The target is the HTH-type transcriptional regulator YesS from Filibacter tadaridae.

Target sequence: MVRVRLTSILAQIRRYMTAKSLKMDALEQSYHALFEDTIREPVMYQILQGFISFSAQLLSTSKELSPIGRTLEEKARELIESNYWDPTWNLTACADQLKVHKSTLSRKFSKESAVSFRDALLNVRIREAKRLLSETDIPLTEVSRLTGFTYPTYFSAKFKKSTGFTPFEYRQS

Starting nanobody sequence: DVQLVESGGGLVQPGGSLRLSCAASESIARIYIMAWYRQGPGEQRELVAVILIGDITYYADSVKGRFTISRDNAKNMVYLLMSNLRPEDTAVYYCNRGKRGPWGQGTQVTVSS

In silico complex, binder last:
């Protein structure tokens, strides 16, 4: 009875893998081994450990192969983390990299994250500016440049609005 | 938590070159800030160079064009290539994740004719 239910779960996993186009040689070999163990392994604990291990492998593989395993918002957030330093990188550049229209990215990002793309990018830039101000002695104009702000005065204004302190005051605290 | 060990210092003539190495005890692939500092005789520790995740770099004005910071995530190494060395570059050089401790022993660089 339990083995019949486990083989049903294996069939559901196979359908998921097919729908997400997860057909790597290593993953296929692991699935086959899990299937054989489910049928033949006499110790239920070992079978369940096999399922846990395969699920971890499947999840890890899915995340590495994204876009199948990640939302558009999650992909955009990864690109923000990699590109925040570039003052010319924006919603249009992100949309181009994800091969979608910028209006589609903007709408879906706001729906999934509760903040706009522009605000999410700004939040990362301010977060990194805080890190540079507290952890290094990099001059304030360079902190602005290294975190994707073309103009130091705009940087200072946004930083103060976000944190309650100017960059100079924040470094002193 | 992450241990950083500096090496590669030594005695060189003015105009010479050295490459400093910083070996990390753990992966540096997700460390946002890696930096070289130096402290000359009777001086305060000063920032020399920074490398951020994504290989964005900053250099102090006194070393721009002469020093190059780099990282090798596969080897868990950060490097400082120092060229056209001057007597003013004489210092103990430290590798760190920021401006706060703990600091290692550093590596002595002496530029003398």
């Amino acid at each position: 009875m339990v083995r019949v239910r486990l083989t049903s779960i294996l069939a559901q996993i196979r359908r998921y893998m097919t729908a997400k186009s997860l057909k790597m040689d290593a993953l296929e070999q692991s699935y086959h081994a899990l299937f054989e163990d489910t049928i033949r392994e006499p110790v239920m604990y070992q079978i369940l450990q096999g399922f846990i291990s395969f699920s971890a492998q499947l999840l890890s593989t899915s995340k590495e192969l994204s876009p199948i395993g990640r939302t558009l918002e999650e992909k955009a957030r990864e690109l923000i983390e990699s590109n925040y330093w570039d003052p010319t990188w924006n919603l249009t550049a992100c949309a181009d990299q994800l091969k979608v229209h910028k209006s589609t990215l903007s709408r879906k990002f706001s729906k999934e994250s509760a903040v706009s793309f522009r605000d999410a990018l700004l939040n990362v830039r301010i977060r990194e500016a805080k890190r540079l101000l507290s952890e290094t002695d990099i001059p304030l104009t360079e902190v602005s440049r290294l975190t994707g702000f073309t103009y130091p005065t705009y940087f200072s204004a946004k930083f103060k609005k976000s944190t309650g302190f100017t960059p100079f005051e924040y470094r002193q605290s | 938590d992450v241990q950083l060990v500096e090496s590669g210092g030594g005695l060189v003539q003015p105009g010479g070159s050295l490459r400093l190495s910083c070996a990390a005890s753990e992966s540096i692939a997700r460390i946002y800030i890696m930096a070289w500092y130096r402290q000359g005789p009777g001086e305060q520790r000063e920032l020399v160079a920074v490398i951020l995740i994504g290989d964005i770099t900053y250099y102090a004005d006194s070393v721009k064009g002469r020093f190059t910071i780099s990282r090798d995530n596969a080897k868990n190494m950060v490097y400082l290539l120092m060229s056209n060395l001057r007597p003013e570059d004489t210092a103990v050089y430290y590798c760190n994740r920021g401006k706060r401790g703990p600091w290692g022993q550093g590596t002595q660089v002496t530029v003398s004719s």

Every structure here, and the effect of every mutation, is a computed prediction rather than a measurement.

The first variant puts valine in place of the nanobody's Ile56 (numbering is sequential along each chain), and predicted affinity holds steady. This CDR2 side chain still rests on the target's Trp85 and now meets its Leu146, while the binder's Thr57 gains a backbone hydrogen bond to target Arg145. The added contacts bring no clear benefit, so the starting design remains the incumbent, the best so far.

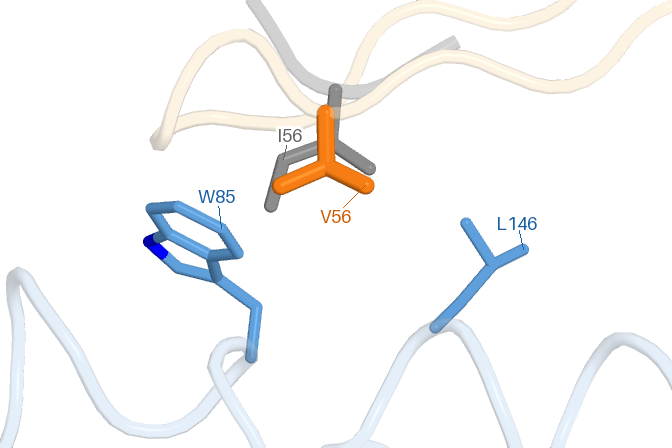
Valine (orange) in place of Ile56 (gray), with the target's Trp85 and Leu146 (blue). In every panel, a dashed line is a polar contact in that particular model; the text counts only contacts that most of the models share.

Tryptophan in place of Tyr32, in CDR1, is predicted to be tolerated. Tyrosine lies against the target's Glu128 and Arg131, whereas the larger ring keeps only Arg131. Extra bulk seems to offer nothing, and tyrosine stays.

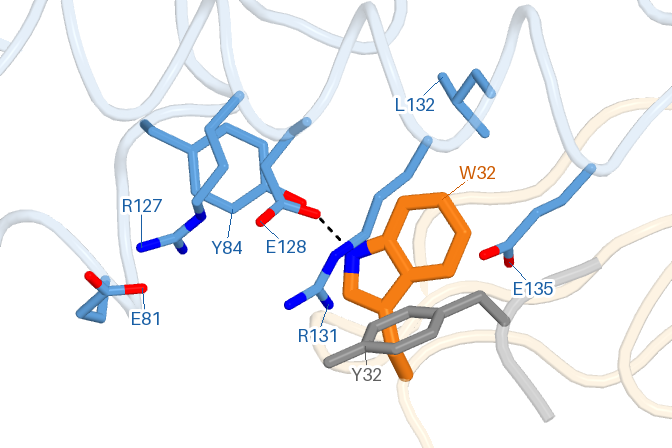
Tryptophan in place of Tyr32, near target residues including Glu128 and Arg131.

Leucine in place of Lys99, in CDR3, is disfavored by the calculation. The backbone hydrogen bond to the target's Glu135 survives, but leucine cannot replace lysine's salt bridge to target Asp137. The binder shifts and its Arg100 pairs with Glu135, apparently too little to compensate.

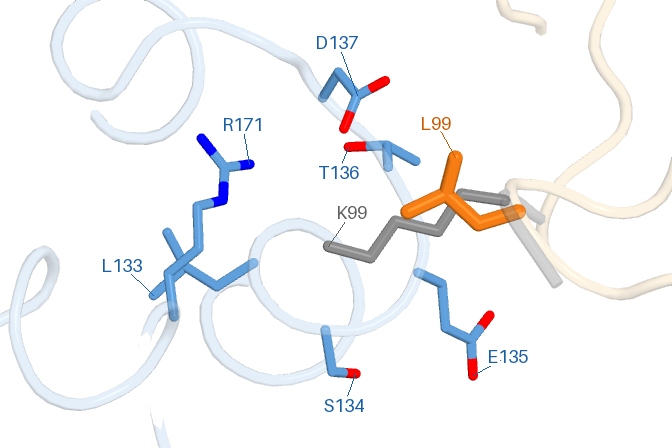
Leucine in place of Lys99, with the target's Glu135, Thr136 and Asp137.

With histidine in place of Arg100, predicted affinity rises. The CDR3 arginine only grazes the target's Ser134, while histidine forms a hydrogen bond to that residue's backbone. A shorter, less flexible side chain probably positions its polar group better. This variant becomes the incumbent.

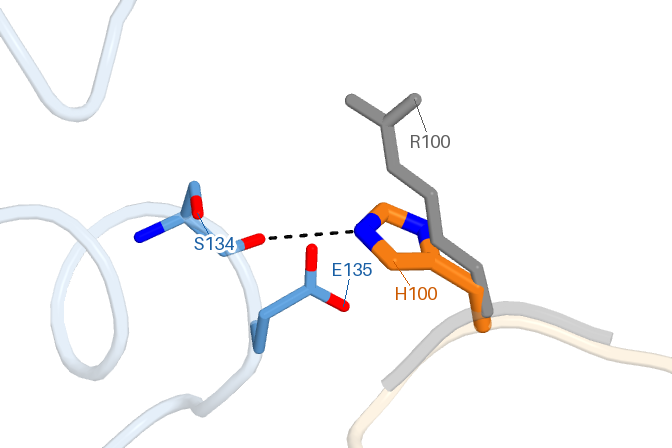
Histidine in place of Arg100, beside the target's Ser134 and Glu135.

Leucine in place of Ile33, together with phenylalanine in place of Leu52, is predicted to be severely damaging. In the incumbent, Ile33 in CDR1 sits against the target's Arg131, Glu135 and Thr136, and Leu52 in CDR2 meets target Leu132. The variant cannot be placed reliably on the target. Altered branching or a bulky ring may spoil the fit, but the two effects cannot be separated.

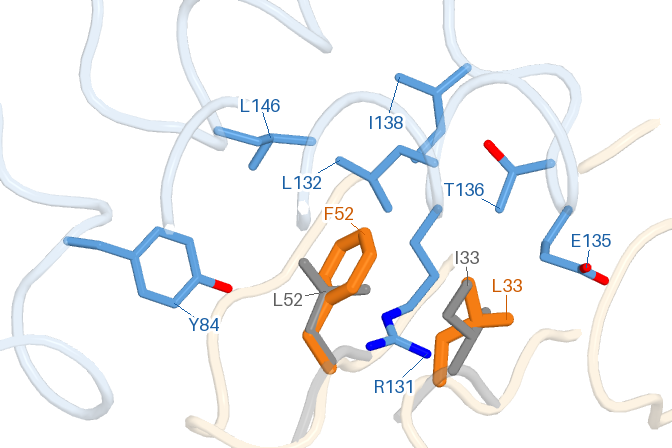
Leucine in place of Ile33 and phenylalanine in place of Leu52, laid onto the earlier pose near the target's Arg131, Leu132 and Glu135.

Glycine in place of Arg30 leaves predicted affinity about where it was. Neither residue makes lasting contact with the target from this CDR1 position, which probably explains the indifference. The mutation is not kept.

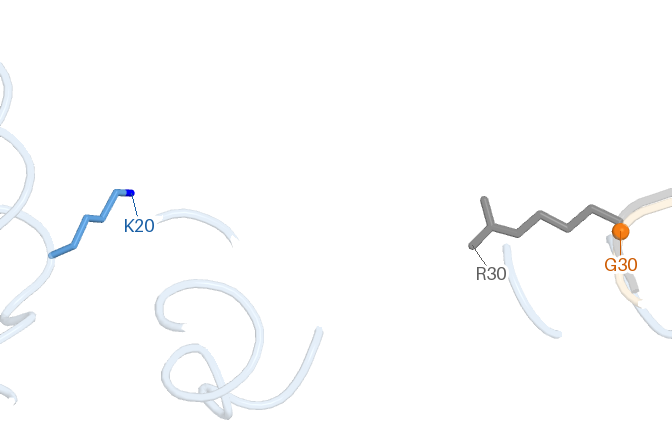
Glycine in place of Arg30, with the target's Lys20.

A variant with phenylalanine in place of Leu52, leucine in place of Ile56 and isoleucine in place of Tyr58 is strongly disfavored. The original CDR2 residues cover a largely hydrophobic stretch of the target: Leu132, Trp85, Ile138, Pro139 and Glu142. No dependable binding arrangement emerges for their replacements. Both variants carrying Phe52 share this fate, which makes it a suspect, though neither tests it alone.

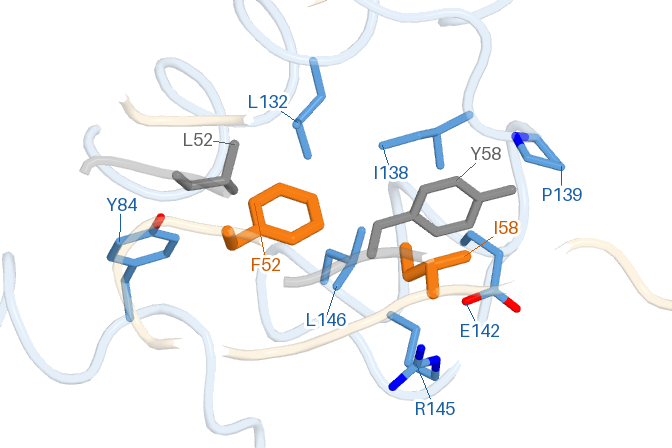
Isoleucine in place of Tyr58 and phenylalanine in place of Leu52, with the target's Leu132, Ile138, Pro139 and Glu142.

Predicted affinity falls sharply with phenylalanine in place of the binder's Tyr32. The ring still touches the target's Arg131 and adds Glu128, and CDR2 gains contacts too, so the contacts do not explain the drop. Since tryptophan is tolerated here, the position may prefer a side chain capable of hydrogen bonding beside these charged neighbors.

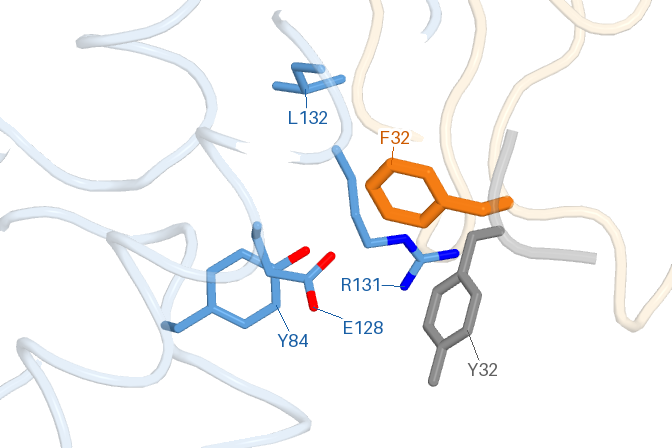
Phenylalanine in place of Tyr32, with the target's Tyr84, Glu128, Arg131 and Leu132.

Combining glycine in place of Arg30 with serine in place of Ile53 is predicted to be neutral. Neither binder position engages the target consistently, before or after, and the incumbent stands.

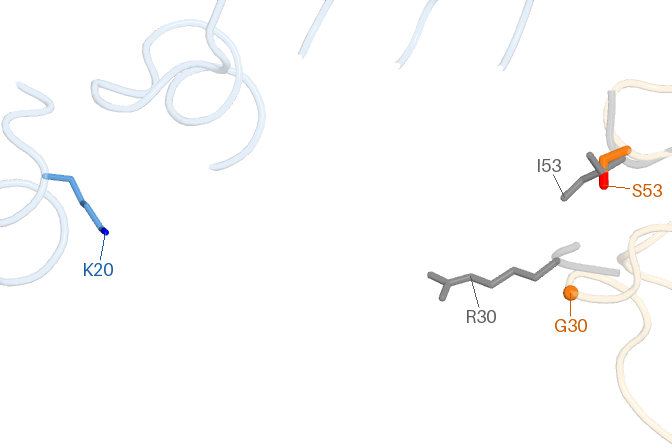
Glycine in place of Arg30 and serine in place of Ile53, with the target's Lys20.

Phenylalanine in place of the binder's Lys99 is predicted to be highly damaging. Lysine runs along the target's Glu135, Thr136 and Asp137, pairing with the aspartate's negative charge, while the variant has no trustworthy placement at all. Both hydrophobic substitutes fare worse, suggesting that this acidic patch wants a positive charge and accommodates a rigid ring especially poorly.

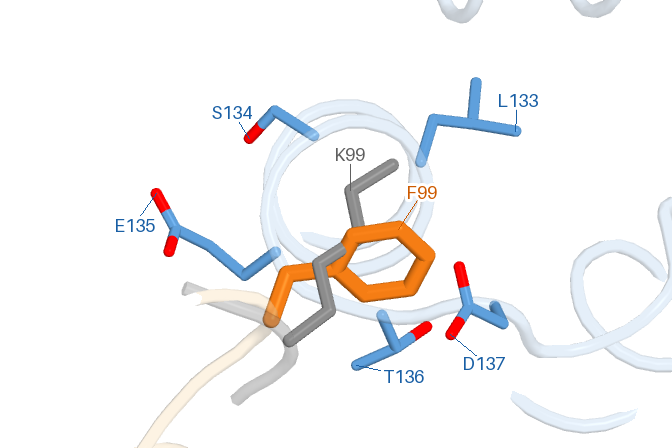
Phenylalanine in place of Lys99, laid onto the earlier pose beside the target's Glu135, Thr136 and Asp137.

The next variant has proline in place of Ala29, phenylalanine in place of Tyr32 and arginine in place of His100, and the calculation disfavors it. The binder moves, its Pro29 brushing target Asp25 and its Phe32 only skimming target Glu28 and Arg131. Histidine's hydrogen bond to target Ser134 disappears, and the arginine lands near the target's Arg40, another positive charge. New contacts from binder Ile31 apparently cannot offset these changes, and no single mutation can be blamed.

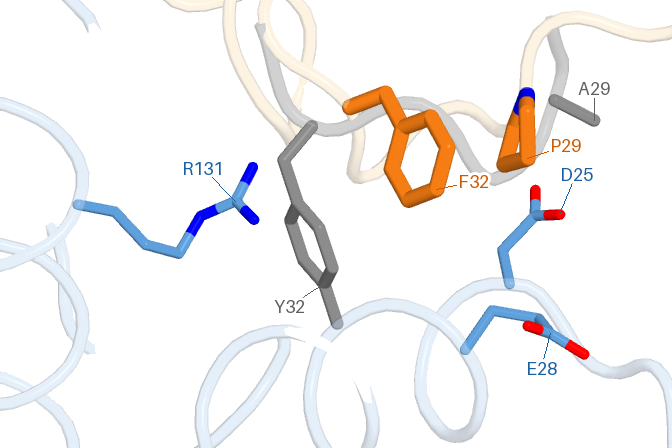
Phenylalanine in place of Tyr32 and proline in place of Ala29, with the old binder laid onto the new pose near the target's Asp25, Glu28 and Arg131.

With phenylalanine in place of Tyr58 in CDR2, predicted affinity falls. Both rings lie against the target's Ile138, Pro139 and Glu142, so no lost contact accounts for it. Tyrosine's hydroxyl may simply suit the polar surroundings of the glutamate.

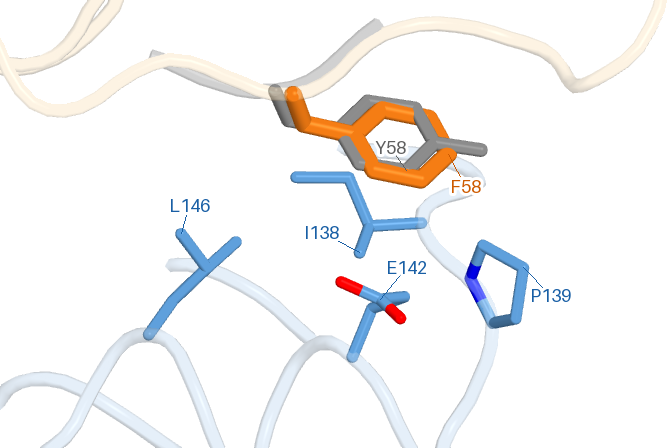
Phenylalanine in place of Tyr58, with the target's Ile138, Pro139, Glu142 and Leu146.

Leucine in place of Met34, paired with methionine in place of Ile56, is predicted to be advantageous. Position 34 in CDR1 has no persistent target contact either way. Met56 keeps the target's Trp85 and reaches its Leu146, which binder Leu52 now also touches, and binder Thr57 makes a backbone hydrogen bond to target Arg145. Better hydrophobic coverage is plausible, but valine makes similar contacts without benefit, so Leu34 may contribute indirectly. Both mutations enter the incumbent.

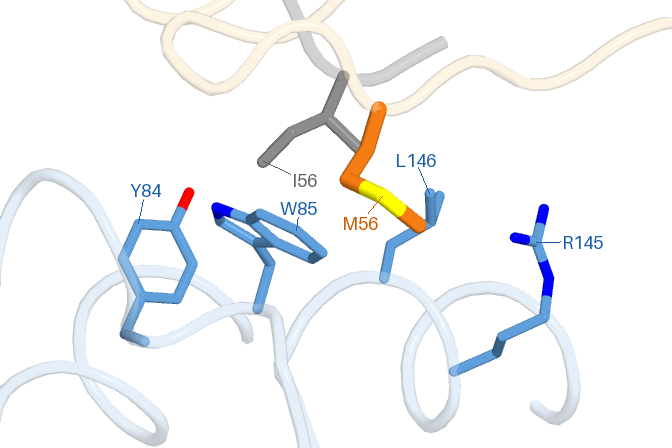
Methionine in place of Ile56, with the target's Tyr84, Trp85, Arg145 and Leu146.

Asparagine in place of Tyr32, threonine in place of Leu52 and proline in place of Met56 are together favored by the calculation. Asn32 hydrogen-bonds to the target's Glu128 while staying against its Arg131. Thr52 only lightly meets target Leu132 and Leu146, and Pro56 holds on to Trp85 and Leu146. The nanobody resettles, bringing its Ile53 onto target Ser82 and Tyr84 and its framework Tyr37 into a hydrogen bond with the backbone of target Glu135, while some packing on target Thr136 and Asp137 is lost. The gain may come from this overall fit, and all three mutations are carried forward.

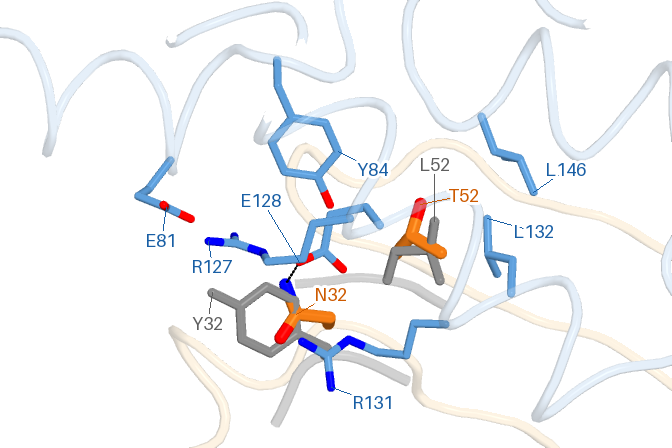
Asparagine in place of Tyr32 and threonine in place of Leu52, with the target's Glu128, Arg131, Leu132 and Leu146.

Isoleucine in place of Pro56 restores the binder's original residue, and predicted affinity falls steeply. Either side chain touches the target's Trp85 and Leu146. Elsewhere, binder Thr52 settles onto Leu146 and binder Asn32 loses target Arg131, small changes for so large an effect. Proline's constrained backbone may support the CDR2 shape that this arrangement needs.

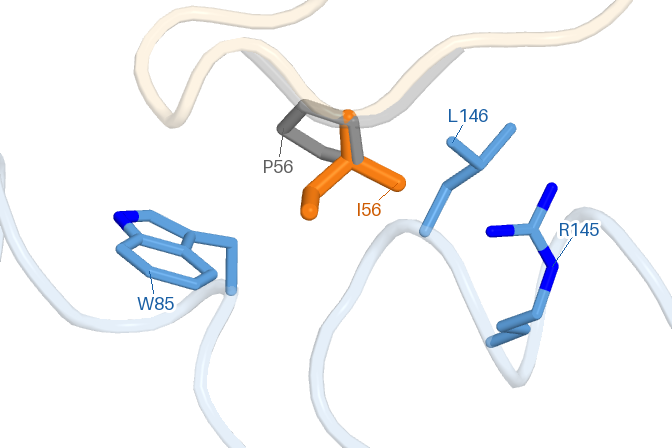
Isoleucine in place of Pro56, with the target's Trp85, Arg145 and Leu146.

The best design is therefore the incumbent carrying Asn32, Leu34, Thr52, Pro56 and His100, which the calculation favors over the start by a wide margin.

Final sequence: DVQLVESGGGLVQPGGSLRLSCAASESIARINILAWYRQGPGEQRELVAVITIGDPTYYADSVKGRFTISRDNAKNMVYLLMSNLRPEDTAVYYCNRGKHGPWGQGTQVTVSS

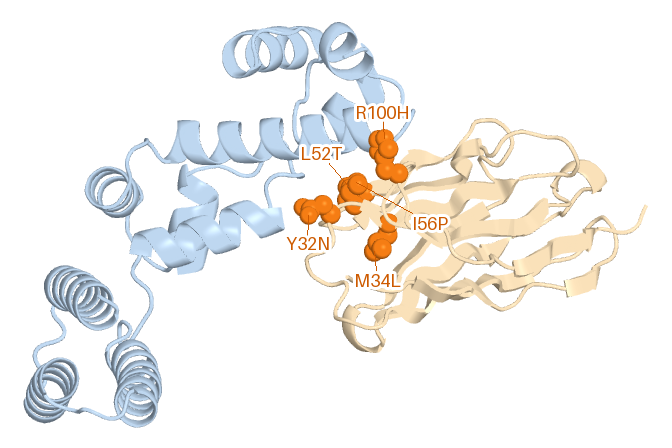
The final complex, with the target pale blue, the binder pale orange and the side chains that differ from the start as orange spheres.

Against YesS, the predictions favor polar partners for the target's acidic residues. In the binder, that means a positive Lys99 for target Asp137, with His100 and Tyr37 hydrogen-bonding to target Glu135 in the final model. Binder position 32 does best with a side chain able to hydrogen-bond, such as asparagine facing target Glu128.

They also favor closely fitted packing, with the binder's Ile33 on target Arg131 and Leu132, its Ile53 on Ser82 and Tyr84, its Pro56 on Trp85 and Leu146, and its Val50 and Tyr58 around Ile138. Binder position 30 appears to matter little. The changes to avoid in the nanobody are hydrophobic replacements for Lys99, phenylalanine at 32 or 58 and possibly 52, and a return to isoleucine at 56 once Asn32 and Thr52 are present.